# Substitutions in a minibinder against a TetR family regulator

An aspartate stands out beside a run of hydrophobic side chains on one helix of the target, a TetR family transcriptional regulator from Cohaesibacter. Facing it is a three-helix minibinder of 87 residues. Nothing here is measured; all structures and effects are predicted.

Target sequence: MRVKTDEKRLEILQVAAKVFGQNGYHGASMSAISAELGGSKATLYGYYSSKEELFAAVLMQSLDDQGTAVFRIFEDRDNDDLAGQLKKFGRDYLDFITDQETMALFRSAVSEDFEGKLSQLLYKNGQGRGWGEVEDFMALKMQQGAISGPSAQIVSLHLKGLLESGVAEPIMYRCPPLLDFDLAVDAAVDAFMNAYGGAG

Starting binder: GSPGFFYYMGKSRKVARKIAEEEGNPGHADLTWLKILYWYFKDQLKIIEEKKESNGGKLSKKEEEMYESLKLLVEASKEAIERKEAQ

A model of the two together, with the target as the first chain:
């Protein structure tokens, strides 16, 4: 009945992360990770068939944990300081889209470097899903009367455009942003709240 | 979903570049990154398939959408790896 469990899988990832951290990617082995687990190699191989598989899972779980914190601001559905909540999100969002490796990925997605099929799926399941979560939050706030506007989708797209203004386009062209990030976020959220806030 | 994963794709690319440089193959950074993505999508697909089997073939609407997306992501990343290796 307990062939594989989420608890055991997470334990394996935590131990593997420790071994990779201590020994580096190349210095880590499935044998070393199995020894640290205190279990049989057969148990470890039941979850992950190679060091490469296990490393990808460890890396991406770690990055997922970091990114989940960015969106946890929207879990506070009764926050009385909506503008402050949007500014915190906006700042984290701008840090994300201006990361050099993230921007390099976006440039590759619009060029011939990657197959368009993969780029479309990464967009849909990355930024598309992330802004879908913002849309769900906006729908809740509209139902509560804290935000008014034509639709959750439109107000979310307007927030995205306001946050990116003066920042995303210059950086796509490898130019410095036109606005300081704190100023860009403050101005964007202030404009958003003037347009859609508090009509309740 | 887990929207945090998608925000940090650029960071995984940075790790892939470091691995490729340590292997003496800095031109393989994109291939290394695609392999990381492929293995991750495969692992996630395996997890949701196991959940579906243990739940009598049922997933929530959101889980079913993720399941279909993961199948496409596995296929697309595998094709991207094969294309890169043929170059």
């Amino acid at each position: 009945m307990r062939v594989k469990t989420d608890e055991k899988r997470l334990e394996i990832l935590q131990v593997a992360a420790k071994v990779f951290g201590q020994n580096g990617y190349h210095g880590a082995s499935m044998s070393a990770i199995s020894a640290e687990l205190g279990g049989s190699k057969a148990t470890l191989y039941g979850y992950y068939s190679s060091k490469e598989e296990l490393f990808a899972a460890v890396l991406m779980q770690s990055l997922d944990d970091q990114g989940t914190a960015v969106f946890r601001i929207f879990e506070d559905r009764d926050n009385d300081d909506l503008a402050g909540q949007l500014k915190k999100f906006g700042r984290d969002y701008l840090d994300f889209i201006t990361d050099q490796e993230t921007m390099a990925l976006f440039r590759s997605a619009v060029s011939e470097d990657f197959e368009g099929k993969l780029s479309q799926l990464l967009y849909k399941n990355g930024q598309g899903r992330g802004w879908g979560e913002v849309e769900d939050f906006m729908a809740l706030k509209m139902q509560q009367g804290a935000i008014s506007g034509p639709s959750a989708q439109i107000v979310s797209l307007h927030l995205k455009g306001l946050l990116e203004s003066g920042v995303a386009e210059p950086i796509m062209y490898r130019c410095p942003p036109l606005l300081d990030f704190d100023l860009a976020v403050d101005a964007a959220v202030d404009a958003f709240m003037n347009a859609y806030g508090g009509a309740g | 979903g887990s929207p945090g994963f998608f925000y940090y794709m650029g960071k995984s690319r940075k790790v892939a570049r470091k691995i490729a440089e340590e292997e003496g193959n800095p031109g393989h950074a994109d291939l290394t990154w695609l392999k990381i993505l492929y293995w991750y999508f495969k692992d996630q697909l395996k997890i949701i398939e196991e959940k579906k089997e243990s739940n009598g073939g049922k997933l929530s609407k959101k889980e079913e959408e993720m399941y279909e997306s993961l199948k496409l992501l596995v296929e697309a990343s595998k094709e991207a790896i094969e294309r890169k290796e043929a170059q």

That aspartate, Asp64, hydrogen-bonds to the binder near its N-terminus. Each step alters the current lead, the best design so far. Substituted residues always belong to the binder, and their contact partners to the target.

## Glu79Gln

Glu79, in helix 3, forms a salt bridge with Lys117. Does the Glu79Gln version have better predicted binding than the start?

No, predicted binding is on a par, and the start remains the lead. The neutral glutamine finds no steady partner, which suggests that this bridge contributes little.

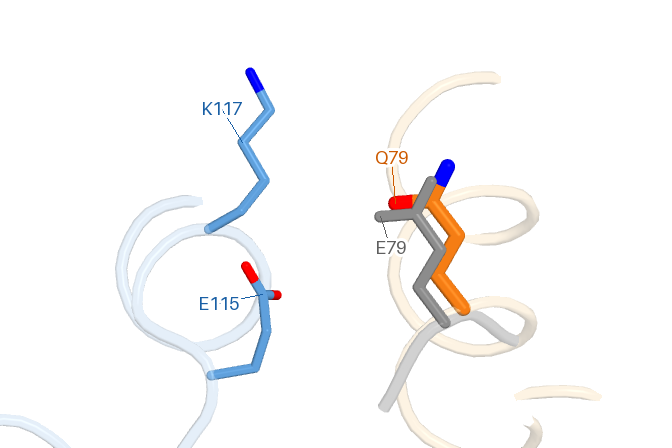
Glu79Gln beside target Glu115 and Lys117, with the old side chain gray, the new one orange and target residues blue. These views use one predicted model apiece and draw its polar contacts as dashes; a bond that most other predictions lack is treated as absent in the text.

## Gly1Leu

Gly1, in the N-terminal loop, has no lasting target contact. Weaker or stronger in the model: the binder with Gly1Leu?

Stronger, as modelled, and Gly1Leu is carried forward. The Leu1 backbone hydrogen-bonds to Arg129, and binder Ser2 gains a backbone bond to Asp64 and packing against Thr68. Replacing flexible glycine may help settle the loop.

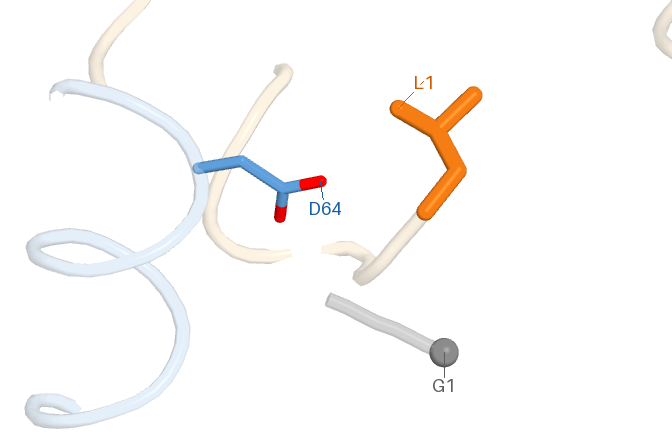
Gly1Leu near target Asp64, with the earlier binder laid onto the variant's pose.

## Pro3Trp + Tyr40Leu

Loop residue Pro3 rests against Arg129, Gly130 and Glu133. In helix 2, Tyr40 covers Ala57, Met60 and Gln61 and hydrogen-bonds to Asp64. What is the predicted consequence of Pro3Trp + Tyr40Leu for target engagement?

Probably far weaker engagement, so the pair is dropped. No reliable binding arrangement emerges, leaving no contacts to interpret. Losing either proline's rigidity or tyrosine's hydrogen bond could be responsible.

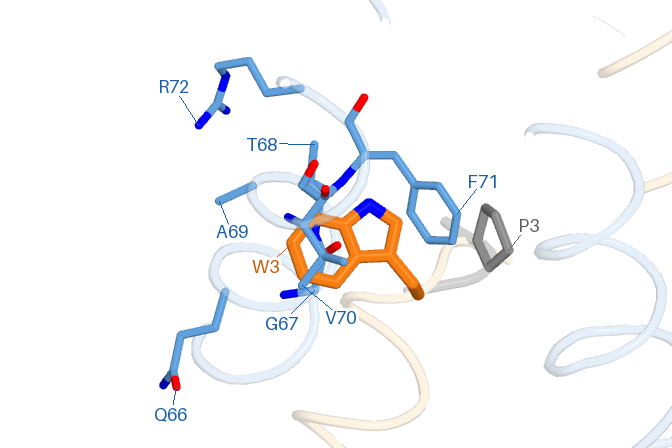
Pro3Trp laid onto the earlier design's pose, beside target residues Gln66 to Arg72.

## Phe6Tyr + Ser69Tyr

Phe6, in helix 1, touches Leu122, Asn125 and Gly126, while Ser69, in helix 3, hydrogen-bonds to Asn125. Which is predicted to bind more tightly, the Phe6Tyr + Ser69Tyr variant or the current lead?

The current lead, by a wide predicted margin. The variant cannot be placed on the target with confidence. Both side chains grow, so crowding near Asn125 is plausible, though neither can be singled out.

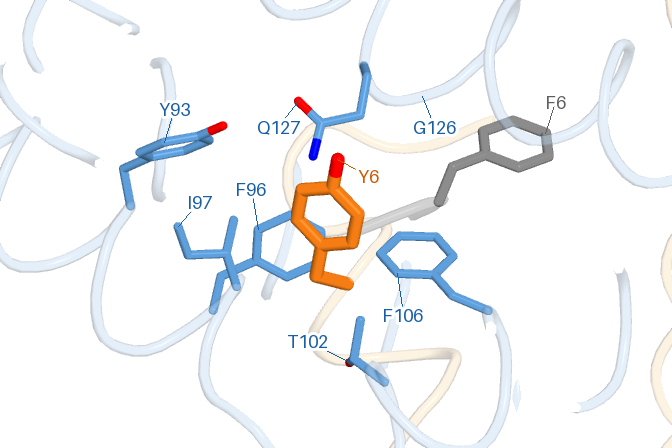
Phe6Tyr laid onto the earlier design's pose, near target Phe96, Phe106 and Gly126.

## Arg13Tyr + Trp39Tyr

Arg13, in helix 1, forms a salt bridge with Glu101, and Trp39, in helix 2, lies against Glu52, Glu53 and Ala56. Is Arg13Tyr + Trp39Tyr expected to increase affinity?

Yes, an increase is expected, and both join the lead. Tyr13 packs against Leu105, while Tyr39 keeps Glu52 and Glu53. Covering a hydrophobic leucine may be worth more than the salt bridge, but the credit belongs to the pair.

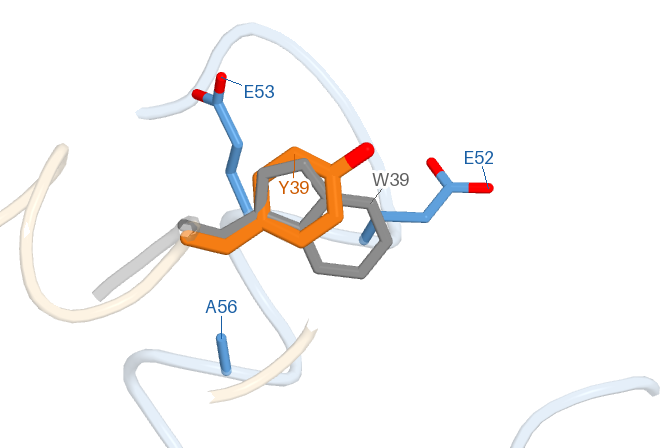
Trp39Tyr beside target Glu52, Glu53 and Ala56.

## Leu1His + Gly10Ser

Leu1 now only grazes Asp64 and Arg129, as Gly10, in helix 1, does Thr102 and Leu105. Does Leu1His + Gly10Ser weaken or strengthen the modelled grip?

It greatly weakens the modelled grip and is not kept. His1 brushes Glu133, and Ser10 meets Phe96 and hydrogen-bonds to Thr102. The pose shifts, and binder Ser2 loses bonds to Asp64 and Thr68. Even a small side chain at position 10 may displace the helix, although His1 could also contribute.

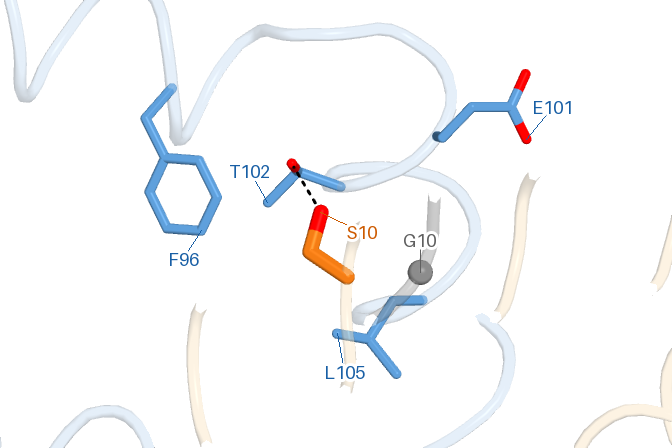
Gly10Ser among target Phe96, Glu101, Thr102 and Leu105.

## Phe41Ile

Phe41, in helix 2, just reaches Leu122. Does Phe41Ile improve predicted binding over the current lead?

No, predicted binding is comparable, and phenylalanine stays. Isoleucine makes no steady contact, so the ring's light touch appears dispensable.

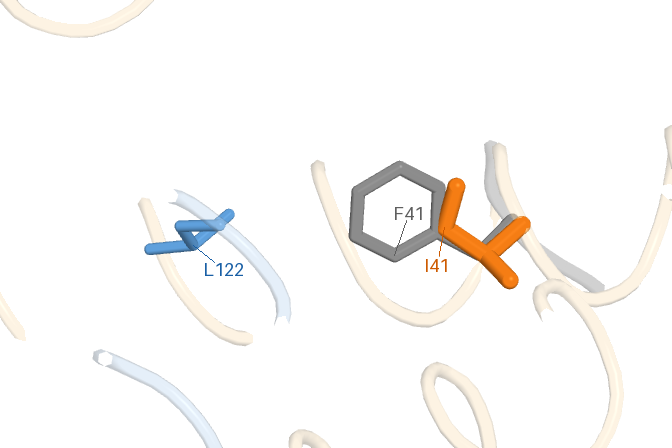
Phe41Ile near target Leu122.

## Gly10Ile + Lys84Leu

Gly10 skims Thr102 and Leu105, and Lys84, in helix 3, forms a salt bridge with Glu112. Is predicted binding weaker or stronger with Gly10Ile + Lys84Leu?

Weaker in the prediction, so the lead stands. Ile10 presses against Phe96, Thr102 and Leu105, but Leu84 has no partner and binder Ser2 loses its bonds to Thr68. Bulk at position 10 may again disturb the seating of helix 1, or the lost bridge may matter.

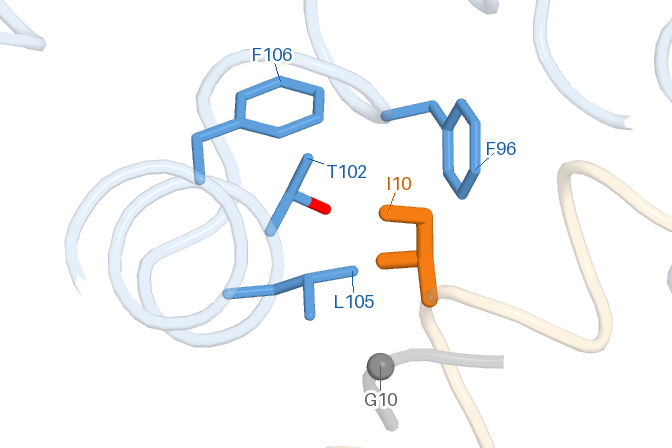
Gly10Ile among target Phe96, Thr102, Leu105 and Phe106.

## Ile19Thr + Ser69Gln

Ile19, in helix 1, nestles against Tyr25, His26 and Phe55, while Ser69 hydrogen-bonds to Asn125. What does Ile19Thr + Ser69Gln do to predicted engagement?

It probably weakens engagement a great deal, and the pair is discarded. Thr19 scarcely reaches Phe55, whereas Gln69 keeps the hydrogen bond and packs against Lys124 and Asn125. Small, polar threonine likely suits the aromatic patch poorly, though a larger residue at position 69 is again a suspect.

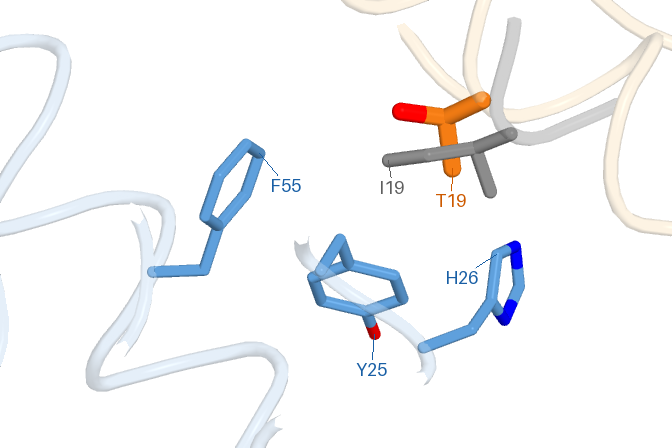
Ile19Thr beside target Tyr25, His26 and Phe55.

## Ser2Lys + Ser12Ile

Loop residue Ser2 hydrogen-bonds to Asp64 and Thr68, and Ser12, in helix 1, touches Leu59 and Met60. Between the Ser2Lys + Ser12Ile variant and the current lead, which has the tighter computed binding?

The computation favors the current lead, which stays. Ile12 keeps the same partners, but Lys2 merely leans on Asp64, forming no salt bridge despite the opposite charge. A long side chain probably cannot reproduce serine's close fit.

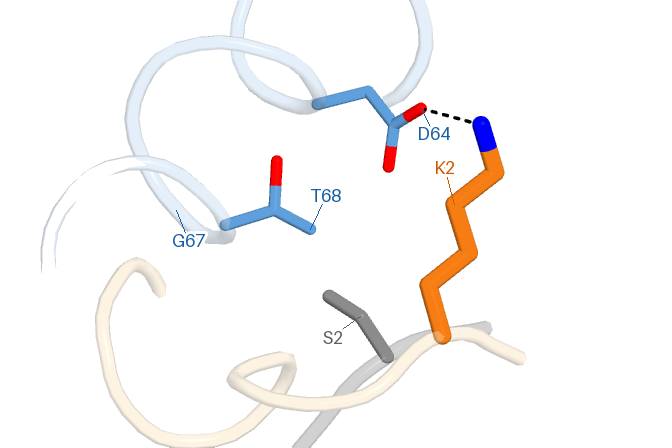
Ser2Lys beside target Asp64, Gly67 and Thr68.

## Asp43Trp + Ala80Asp

Asp43, in helix 2, contacts Tyr48, and Ala80, in helix 3, lightly touches Leu118. Is Asp43Trp + Ala80Asp expected to raise affinity?

No, a decrease is expected, and neither is retained. Trp43 spreads over Arg9, Tyr48, Glu53 and Ala57, and Asp80 meets Leu118, while binder Ile19 and Glu22 lose His26. Placing a carboxylate against leucine may be costly, or the bulky indole may nudge the binder.

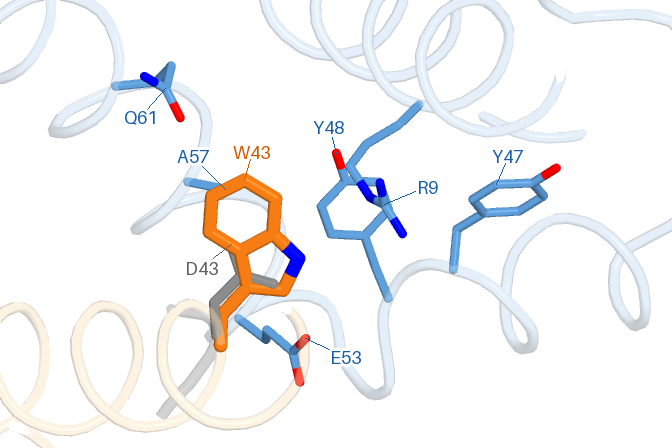
Asp43Trp among target Arg9, Tyr48, Glu53 and Ala57.

## Tyr39Leu

Tyr39 lies along Glu52 and Glu53. Does Tyr39Leu loosen or tighten the predicted grip?

Neither; the predicted grip is essentially unchanged, and tyrosine stays. Leucine reaches the same glutamates, so an aromatic ring seems unnecessary here.

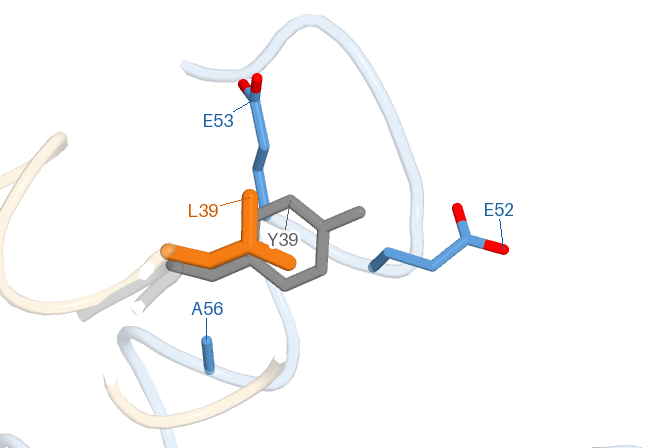
Tyr39Leu beside target Glu52, Glu53 and Ala56.

## Met9Leu + Asp43Glu

Met9, in helix 1, touches Phe106 and Leu122, and Asp43 contacts Tyr48. Has predicted binding improved in the Met9Leu + Asp43Glu version?

No, it is predicted to be on a par, leaving the lead unchanged. Leu9 keeps only Leu122. The longer Glu43 forms a salt bridge with Arg9 and a hydrogen bond to Tyr48, while binder Glu50 loses its bridge to Lys4. Gains and losses may cancel.

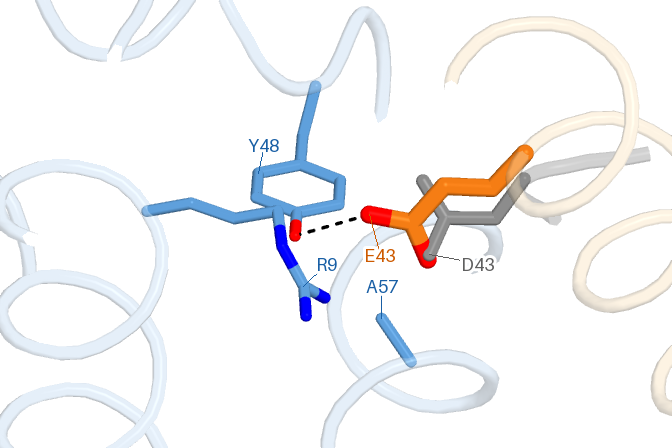
Asp43Glu beside target Arg9, Tyr48 and Ala57.

## Phe6Leu + Asp43Leu

Phe6 sits against Leu122, Asn125 and Gly126, and Asp43 against Tyr48. Weaker or stronger, as modelled: the binder with Phe6Leu + Asp43Leu?

Neither in the model, so the pair is not adopted. The pose shifts, bringing Leu6 against Phe96, Phe106, Gly126 and Gln127, and Leu43 against Glu53, Ala56, Ala57 and Met60. This largely hydrophobic packing may offset hydrogen bonds lost by binder Ser2.

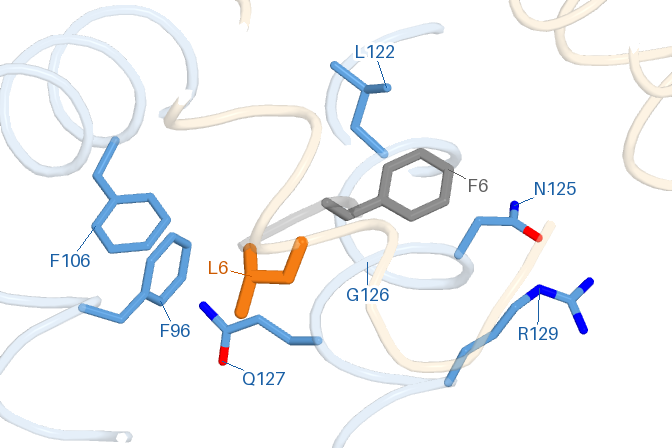
Phe6Leu among target Phe96, Phe106, Leu122, Gly126 and Gln127.

## Ser2Tyr + Lys84Tyr

Ser2 bonds to Asp64 and Thr68, and Lys84 pairs with Glu112. What consequence is predicted for engagement with Ser2Tyr + Lys84Tyr?

Probably weaker engagement, so the lead holds. Tyr2 rests on Asp64 without hydrogen bonding, and Tyr84 hardly reaches Glu112. Both positions trade polar interactions for bulk, and either could explain the decline.

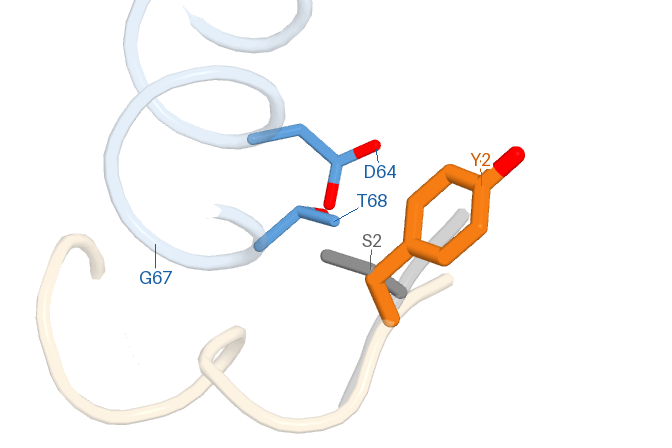
Ser2Tyr beside target Asp64, Gly67 and Thr68.

## Tyr8Ala + Asp30Tyr

Tyr8, in helix 1, covers Leu63, Gln66, Gly67 and Val70. Asp30, in helix 2, hydrogen-bonds to Ser108 and sits near the similarly charged Glu112. Which should bind more tightly in the model, the Tyr8Ala + Asp30Tyr variant or the current lead?

The variant, by a large predicted margin, and it becomes the lead. Ala8 tucks against Met60, Leu63 and Asp64, and Tyr30 covers Leu105, Ser108, Ala109 and Glu112. The backbone of binder Gly4 gains hydrogen bonds to Asp64 and Thr68. Alanine may let helix 1 settle closer while tyrosine replaces charge repulsion with packing, but their shares cannot be separated.

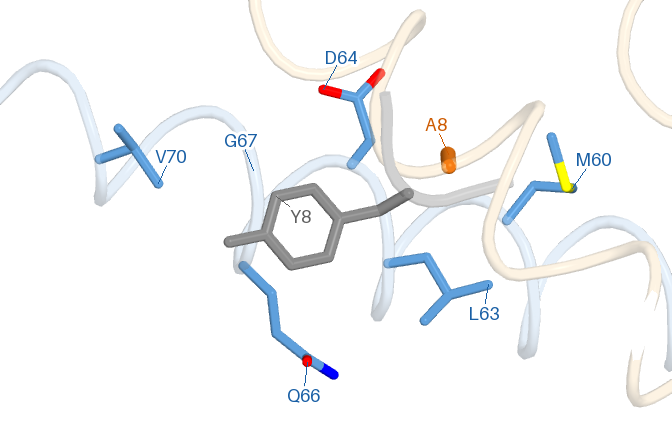
Tyr8Ala among target Met60, Leu63, Asp64, Gln66, Gly67 and Val70.

## Ile36Leu

Ile36, in helix 2, packs against Ala56, Leu59 and Met60. Is Ile36Leu expected to increase affinity?

No, no change is expected, and isoleucine stays. Leu36 touches Phe55 and Ala56, so this hydrophobic surface seems to accept either shape. Binder Ser2 loses its bonds to Asp64 and Thr68 at no evident cost.

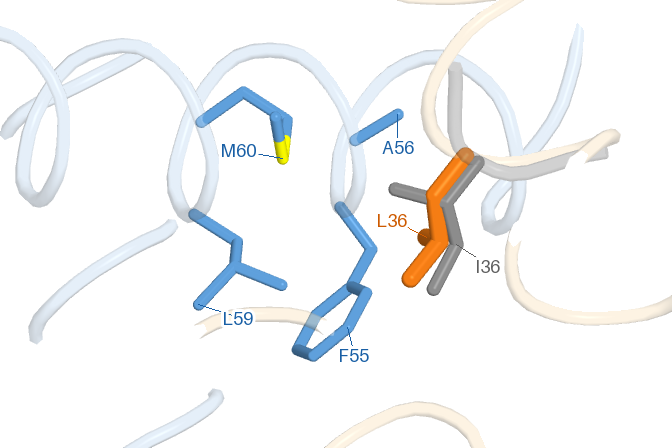
Ile36Leu among target Phe55, Ala56, Leu59 and Met60.

## The resulting design

The best design carries Gly1Leu + Tyr8Ala + Arg13Tyr + Asp30Tyr + Trp39Tyr. It is predicted to bind far better than the start, with a confidently modelled interface.

Final binder: LSPGFFYAMGKSYKVARKIAEEEGNPGHAYLTWLKILYYYFKDQLKIIEEKKESNGGKLSKKEEEMYESLKLLVEASKEAIERKEAQ

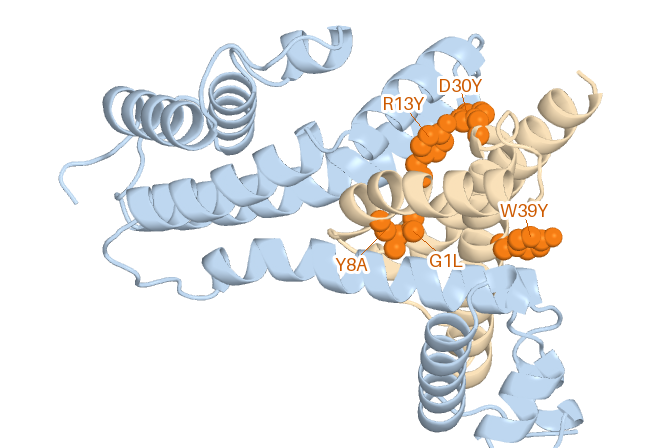
The whole final complex, with the target pale blue, the binder pale orange and side chains that differ from the start as orange spheres.

## What this target wants from a binder

The predictions favor hydrophobic coverage of the target's helices: binder Phe6 against Phe96 and Phe106, Ile19 against Tyr25, His26 and Phe55, and isoleucine or leucine at position 36 near Ala56. They also favor tyrosines at binder positions 13 and 30 around Leu105, and alanine at 8, although each arrives as part of a pair.

Near target Asp64 and Thr68, the favored binder has leucine at 1, retains Ser2 and Pro3, and offers hydrogen bonds from the Gly4 backbone and Tyr40. Binder positions 39, 41 and 79 appear tolerant, as does 43 for glutamate or leucine.

On the evidence of paired substitutions, the predictions discourage large residues at binder positions 2, 3 and 69, replacing Gly10 or Lys84, a small polar residue at 19, and acids facing target Glu112 or Leu118. Added contacts alone do not ensure better predicted binding, because a side chain that touches more can unsettle the rest of the interface.